# Fitting a nanobody to a DUF493 protein

How does one binder cover greasy side chains while also satisfying the charges and exposed backbone beside them? That was the problem posed by this DUF493 domain-containing protein from Desulfovibrionaceae. Every structure and binding outcome here was computed, and none was checked by experiment.

Target sequence: MNDCYEKLQQTLEQCESWPCDYCFKFIVPTPHLPVLLELFQGFEVSTRESANGRYTSITANASMEEATAVVAVYRQAATIPGVISL

Starting nanobody: DVQLVESGGGSVQAGGSLRLSCAASGRISSIYLMAWFRQAPGKEREFVVAISWYNGLKSYADSVKGRFTISVDNAKDTVYLQMNSLKPEDTAVYYCAALERDNEDIDDFDYWGLGTQVTVSS

In silico complex, binder last:
């Protein structure tokens, strides 16, 4: 069902060194922001509300231990209603 | 500047399929995200689906998951929306939109098409 993550994982597995600094970017309906932020506890996170306040963008930077950890963040984020993965 | 031109809209019976196209032209190298939105009469415009230009990740609204698929043809700079198992509630004007790398405001996408009408009859 989520075959797009296989392409991402294969691309990340070509990385020559881990841990790897990774920049996550998401856009989420603002009421669901707290749920998304739980995925990034301990990360360096910044947020910016959209002009109407209905959406919030998140930039989260972290040192990731392996490609599967990066994919897991995207898989968990995808369960949040209305989330857009950048 | 980027121009977006939608095509493929029309009328179909419930359970049918349509394929929308969005041809992008101009300075498309700055595009970070391509998306489809829709607006039914008397309702606010709502997000349908997006594809990240860089990593290929696709994001779907819950109401269309499993029925709609977004894809891109990089050789033609065209994004497609395959709509299957259409329902009367999918009736709307569908808009193609594009977001530049430095803009993260979904309420204010940088570029919009003029829209294409999709009508699903019961």
């Amino acid at each position: 069902m989520n075959d797009c993550y296989e392409k991402l994982q294969q691309t990340l597995e070509q990385c020559e060194s881990w841990p790897c600094d990774y920049c996550f970017k998401f856009i989420v309906p603002t009421p669901h922001l707290p749920v998304l932020l739980e995925l990034f506890q301990g990360f360096e996170v910044s947020t910016r509300e959209s002009a109407n306040g209905r959406y919030t963008s998140i930039t989260a930077n972290a040192s990731m231990e392996e490609a599967t950890a990066v994919v897991a963040v995207y898989r968990q984020a995808a369960t949040i209603p209305g989330v857009i993965s950048l | 500047d980027v121009q977006l031109v939608e095509s493929g809209g029309g009328s179909v019976q419930a359970g049918g399929s349509l394929r929308l196209s969005c041809a992008a032209s101009g300075r498309i190298s700055s595009i970070y995200l391509m998306a489809w939105f829709r607006q039914a009469p008397g309702k606010e415009r709502e997000f349908v689906v997006a594809i990240s230009w860089y990593n290929g990740l696709k994001s779907y609204a819950d109401s269309v998951k499993g029925r709609f698929t977004i894809s891109v043809d990089n050789a033609k700079d065209t994004v497609y929306l395959q709509m299957n198992s259409l329902k009367p509630e999918d009736t709307a004007v569908y808009y193609c939109a594009a977001l530049e790398r430095d803009n993260e405001d979904i309420d204010d996408f940088d570029y919009w098409g003029l829209g294409t009408q999709v009508t699903v009859s019961s």

Numbering runs sequentially along each chain, without an antibody scheme.

In the starting model, the binder's CDR2 residue L57 rested against the target's helical C4, Y5, L8 and Y74. The target's terminal stretch, I84 to L86, met CDR1, CDR2 and framework F47. From CDR3, I106 covered target I27, Y55 and I84, while E104 and D107 paired with target K25 and R54, respectively.

Each mutant was built from the best design so far, which we'll call the reference, and judged against it. All substitutions were in the binder.

## L57I + I106L + D107E

The predicted effect of L57I + I106L + D107E on binding was neutral. I57 lost target L8, and L106 kept only target I27. E107 still touched target S50 but gave up the aspartate's hydrogen bonds and its salt bridge to target R54. These losses did not explain the unchanged outcome. The reference stayed.

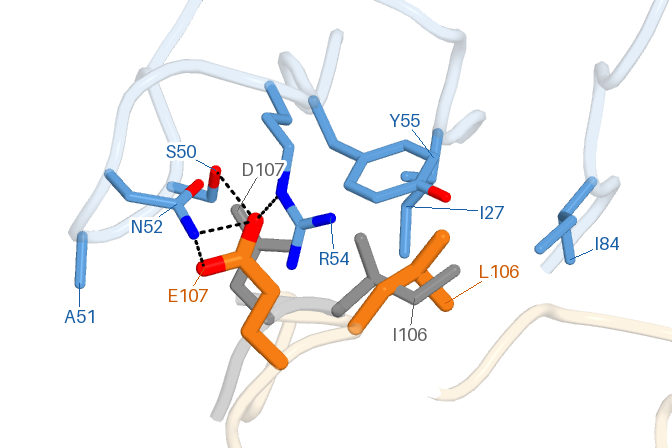
D107E and I106L near target I27, S50, R54 and Y55, with old side chains gray, new ones orange and target residues blue. Throughout, dashed lines are the polar contacts of just the one model drawn; the text goes by what most predictions agree on, which may be fewer bonds.

## S59V + E104S

Due to S59V + E104S, the predicted interaction was undermined, and no reliable pose emerged. In CDR2, S59 had hydrogen-bonded to the backbone of target S85, while E104 had paired with target K25. Valine has no hydroxyl and serine no charge, so either substitution could have been responsible. Both were dropped.

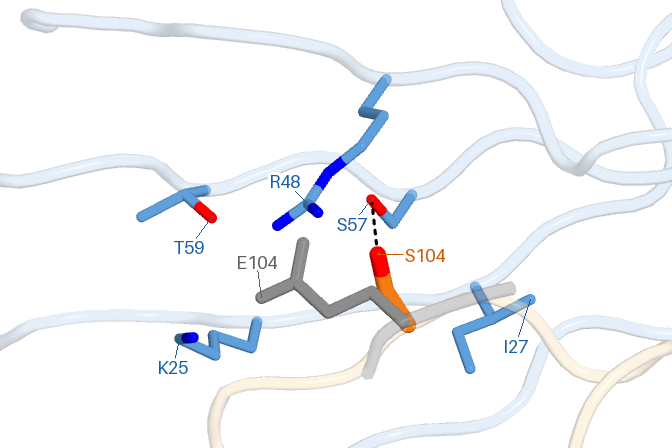
E104S beside target K25, R48 and S57.

## N55L + D107E

With N55L + D107E included, the binder was predicted to track the reference closely. CDR2 position 55 traded a hydrogen bond to the backbone of target L86 for packing against target L8. E107 exchanged the aspartate's polar contacts for contact with target Y55. New packing may have offset lost bonds, and the reference stood.

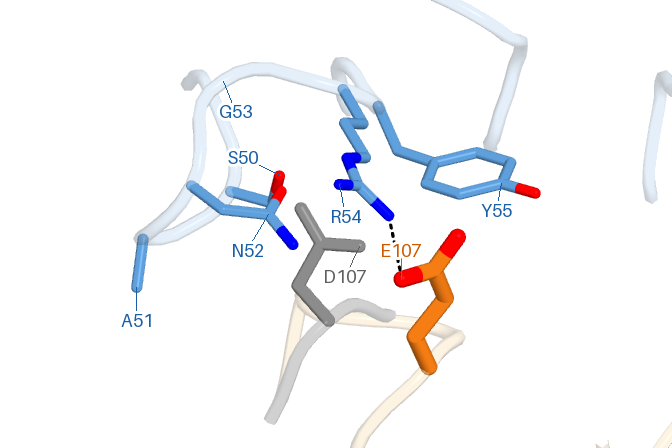
D107E beside target S50, N52, R54 and Y55.

## Y32S + W53M + L57I + D107E

When we put in Y32S + W53M + L57I + D107E, predicted affinity rose. In CDR1, S32 only grazed target L86, where the tyrosine had packed against it and K25. Position 53 had no lasting contact either way, and I57 stayed on the helices, though without target C4.

This time E107 kept the salt bridge to target R54, hydrogen-bonded to target S50 and N52, and lay against R54 and Y55. Binder N55 also gained a hydrogen bond to target Y74. Glutamate's extra reach may have helped, but no substitution was isolated. This mutant became the reference.

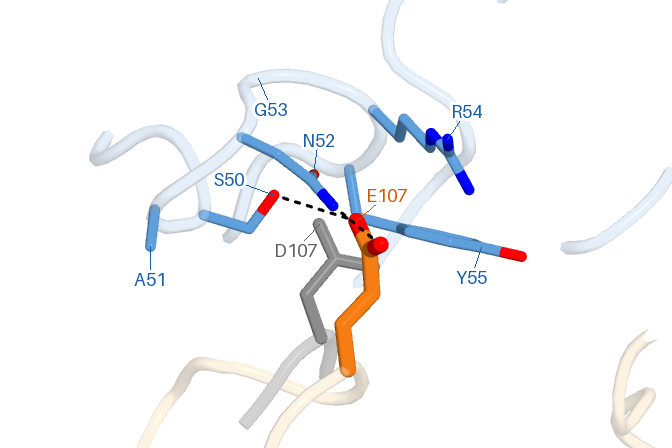
D107E with target S50, N52, R54 and Y55.

## I57N + L99I

The predicted effect of I57N + L99I was a large reduction in binding, with no dependable pose. I57 had nestled against target Y5, L8, Y74 and S85, whereas CDR3's L99 had no stable contact. A polar amide on that largely hydrophobic surface was the likelier culprit. Neither substitution was kept.

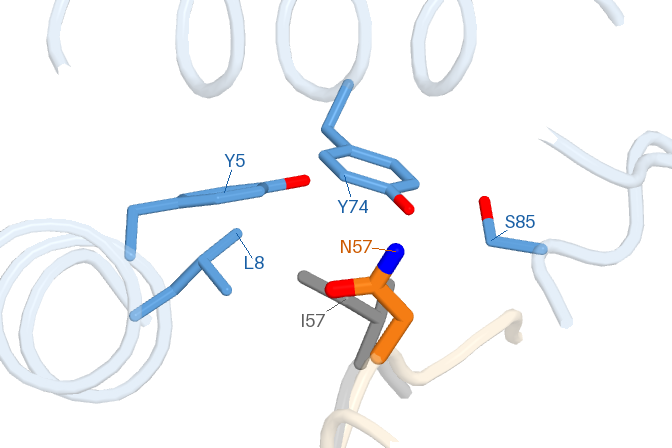
I57N, laid onto the earlier design's pose, near target Y5, L8, Y74 and S85.

## S32G + E100D + E104D + I106L

With S32G + E100D + E104D + I106L, the modelled interaction was undisturbed. D104 preserved the salt bridge to target K25 and added one to target R48, while L106 covered the same residues as isoleucine. Neither G32 nor D100 held the target. Conserving charge and hydrophobicity apparently sufficed to break even, and the reference remained.

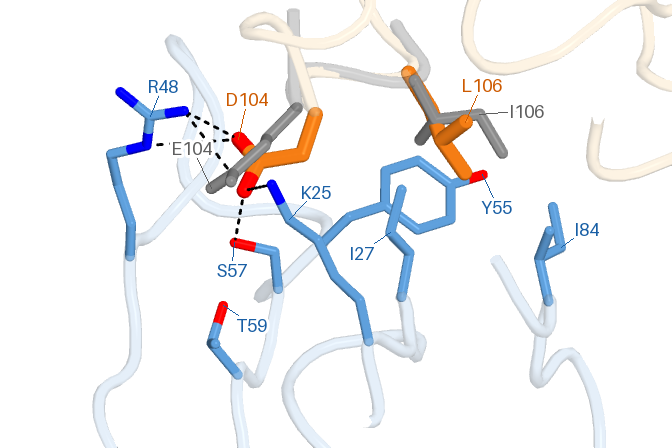
E104D and I106L with target K25, I27, R48, Y55 and I84.

## Y54K + N55L

As long as Y54K + N55L was included, the binder was predicted to outbind the reference. L55 surrendered the asparagine's hydrogen bonds but packed against target L8, Y74, S85 and L86. Binder position 54 went from brushing target L86 to brushing Y22 and C23, and binder S59 lost its backbone hydrogen bond.

Recall that N55L had reached only target L8 in the earlier, neutral mutant. Its broader packing here plausibly helped, though K54 may have contributed. Both were carried forward.

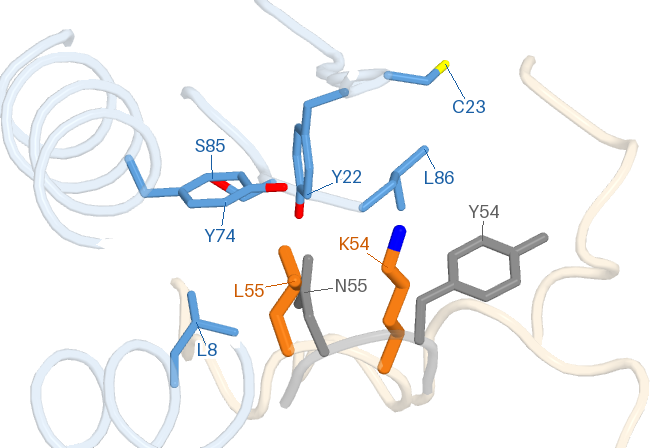
N55L and Y54K near target L8, Y22, C23, Y74 and L86.

## S52H + L55W + E104T

Putting in S52H + L55W + E104T made predicted affinity fall sharply. CDR2's H52 pressed more fully on target L86, but W55 touched only target L8 and T11, suggesting it was too bulky for leucine's niche. T104 hydrogen-bonded to target R48 but lost the K25 salt bridge, and binder D105 lost its hold on target S50 and A51. We kept the reference.

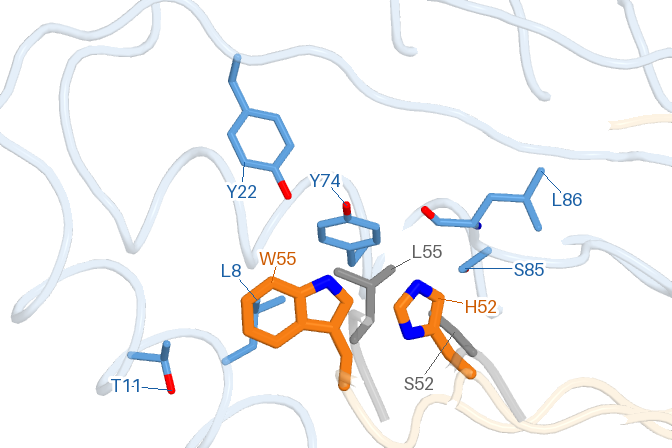
L55W and S52H near target L8, T11, Y74 and L86.

## L99M + I106L

Judged against the reference, L99M + I106L had a neutral effect on predicted binding. M99 settled against target I27, which leucine had only skimmed, and L106 retained target I27, Y55 and I84. The extra packing brought no clear benefit, so the pair was set aside.

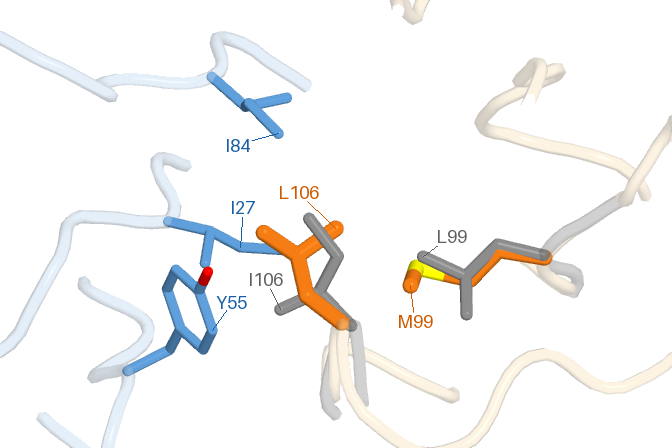
I106L and L99M with target I27, Y55 and I84.

## L55H + I106L + E107D

Due to L55H + I106L + E107D, the modelled interaction was weakened. H55 kept leucine's neighbors and added a hydrogen bond to the backbone of target L86, while L106 preserved its packing. D107 still bonded to target S50 but lost the R54 salt bridge. That loss, or burying a polar ring, might have been the cost. The reference stayed.

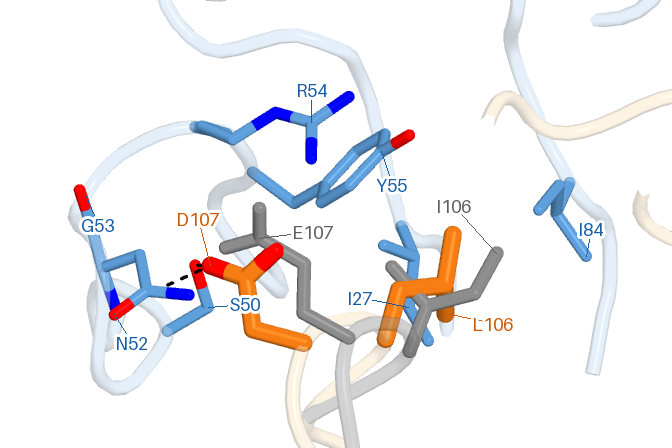
E107D and I106L near target I27, S50, R54 and Y55.

## S32H + S52T

Carrying S32H + S52T, the binder was expected to underperform the reference. Both larger side chains packed on target L86, which the serines had barely reached. Yet binder L33 lost target I84, and L55 lost target Y74 and S85. Crowding at the terminus may have displaced more useful contacts. Neither was retained.

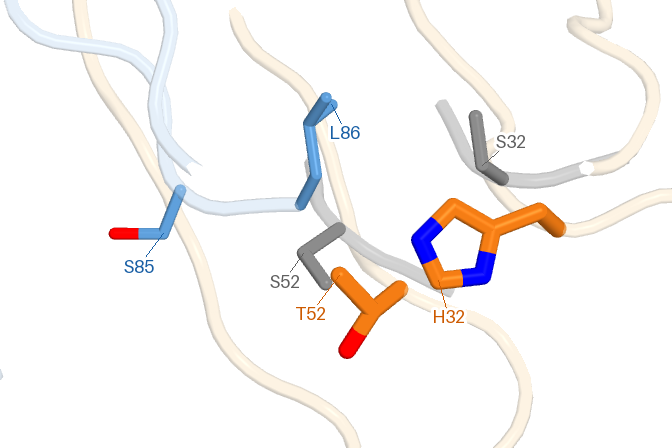
S52T and S32H beside target S85 and L86.

## K58P + I106L + D110S

When K58P + I106L + D110S went in, predicted affinity rose. In CDR2, P58 made a glancing contact with target C4, where lysine had none. L106 kept isoleucine's partners, and CDR3 position 110 stayed off the target. The contacts did not explain the gain, though proline might have stiffened its loop. This became the reference.

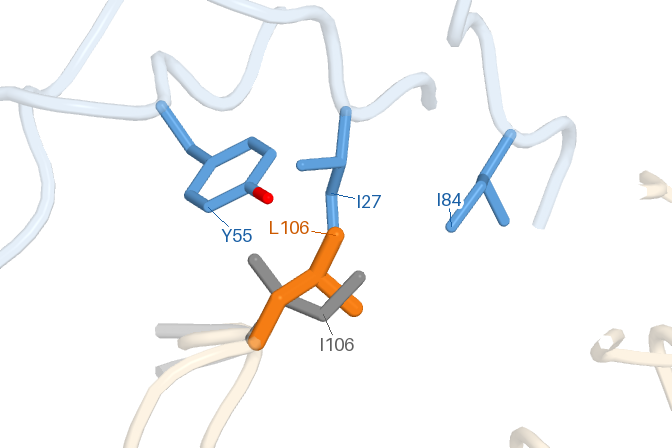
I106L with target I27, Y55 and I84.

## L33A + I57Y

The effect of L33A + I57Y on predicted binding was a steep reduction, and the pose shifted. In CDR1, A33 lost leucine's packing on target I84 and scarcely reached L86. Y57 touched target C4 and Y5 but left Y74 and S85. Shrinking one hydrophobic anchor while enlarging another probably spoiled the fit. Both were discarded.

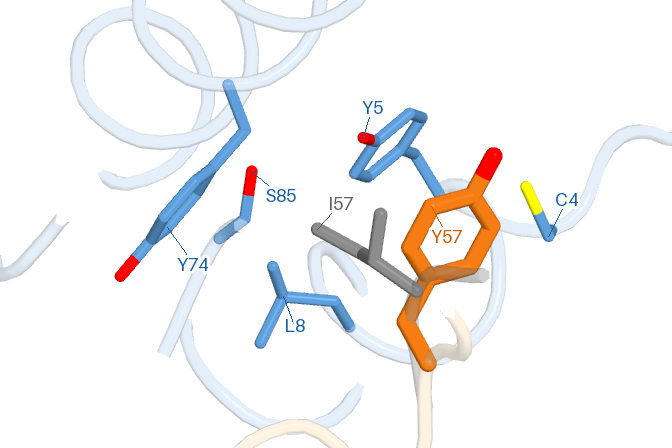
I57Y among target C4, Y5, L8, Y74 and S85.

## L99M + E100S

Due to L99M + E100S, the predicted interaction was reinforced. M99 packed on target I27, where this reference's leucine had no persistent contact. Position 100 remained off the target. Since L99M had appeared in a neutral mutant, removing the neighboring charge or the changed background may have mattered too. The pair joined the reference.

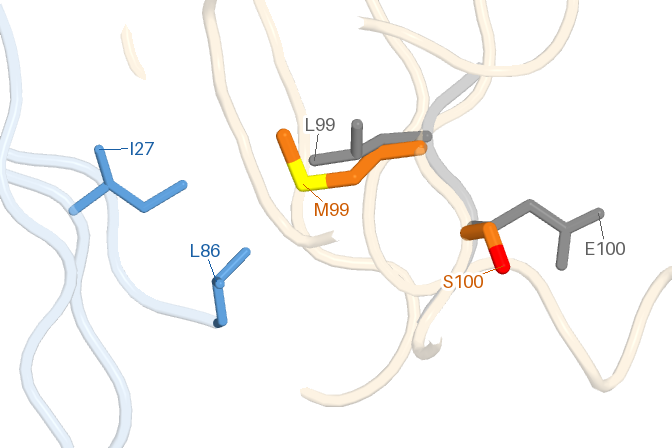
L99M and E100S near target I27 and L86.

## M99R + S100D + E107D

With M99R + S100D + E107D, the binder was predicted to fall short of the reference. R99 only grazed target I27 and L86, and D100 found no partner. D107 kept hydrogen bonds to target S50 and N52 but lost R54, while binder E104 lost its salt bridge to target K25. Poorer packing and lost ion pairs probably shared the blame. The reference stood.

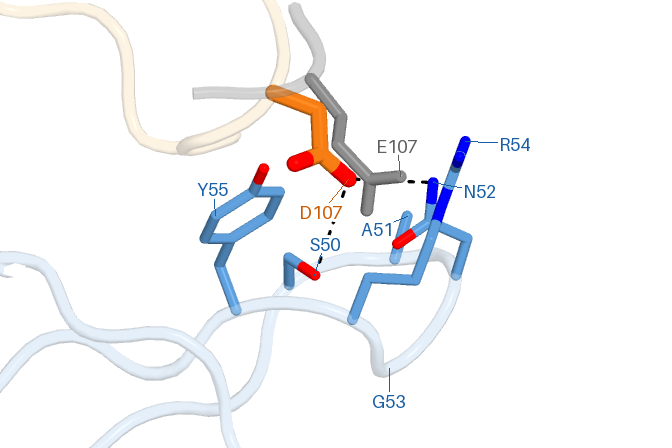
E107D beside target S50, N52, R54 and Y55.

## G56S + D105P

When we introduced G56S + D105P, predicted affinity fell steeply. CDR2's S56, like glycine, just brushed target C4. D105 had packed on target S50 and hydrogen-bonded to the backbone of A51, whereas P105 lost that bond and scarcely touched the loop. Binder E107's grip loosened too. Proline may have distorted CDR3, although losing glycine's flexibility could also have hurt. Neither was kept.

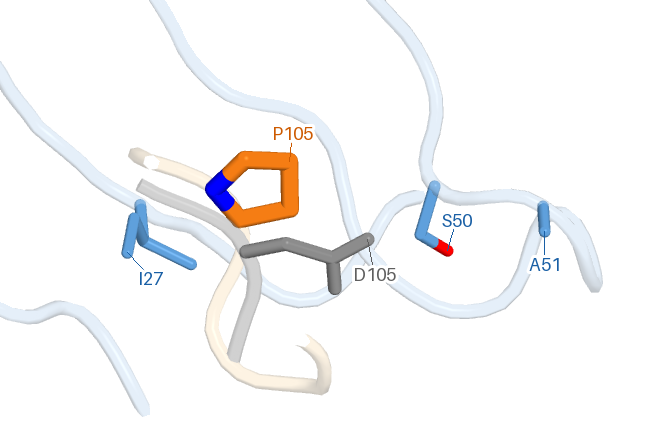
D105P near target I27, S50 and A51.

## What this target wants

The best design was the reference established by L99M + E100S. Its modelled interface was confident, and its predicted binding far exceeded the start's. Altogether it carried Y32S + W53M + Y54K + N55L + L57I + K58P + L99M + E100S + I106L + D107E + D110S.

Final nanobody: DVQLVESGGGSVQAGGSLRLSCAASGRISSISLMAWFRQAPGKEREFVVAISMKLGIPSYADSVKGRFTISVDNAKDTVYLQMNSLKPEDTAVYYCAAMSRDNEDLEDFSYWGLGTQVTVSS

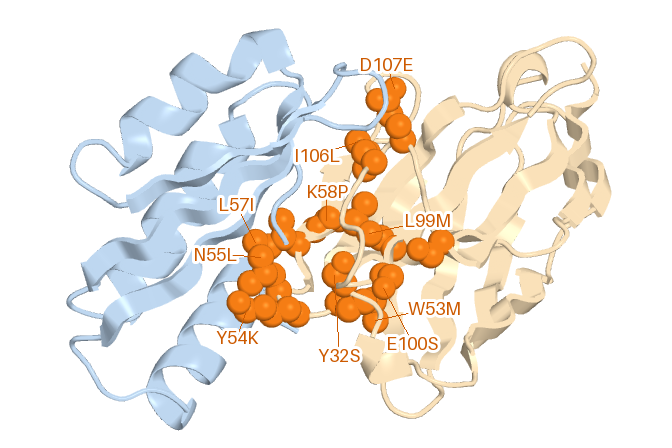
The final complex, with the target pale blue, the binder pale orange and side chains that differ from the start as orange spheres.

Because substitutions always came in groups, the preferences at single positions are inferences. The predictions favor medium-sized aliphatic side chains at binder positions 55 and 57, against the target's helices and terminus. They favor keeping binder L33 and F47 on target I84, with S59 bonding to nearby backbone. Target I27 suits methionine at binder position 99 and leucine or isoleucine at 106.

At the polar edge, the predictions favor acidic binder residues: glutamate or aspartate at 104 for target K25, aspartate at 105 for the S50 and A51 loop, and glutamate at 107 for target S50, N52 and R54.

They argue against polar or aromatic replacements for the aliphatic residues at binder positions 55 and 57, extra bulk at 52, a shrunken 33, arginine at 99, an uncharged 104 and proline at 105. Overall, the predictions favor snug hydrophobic packing, bordered by carboxylates that can reach their partners.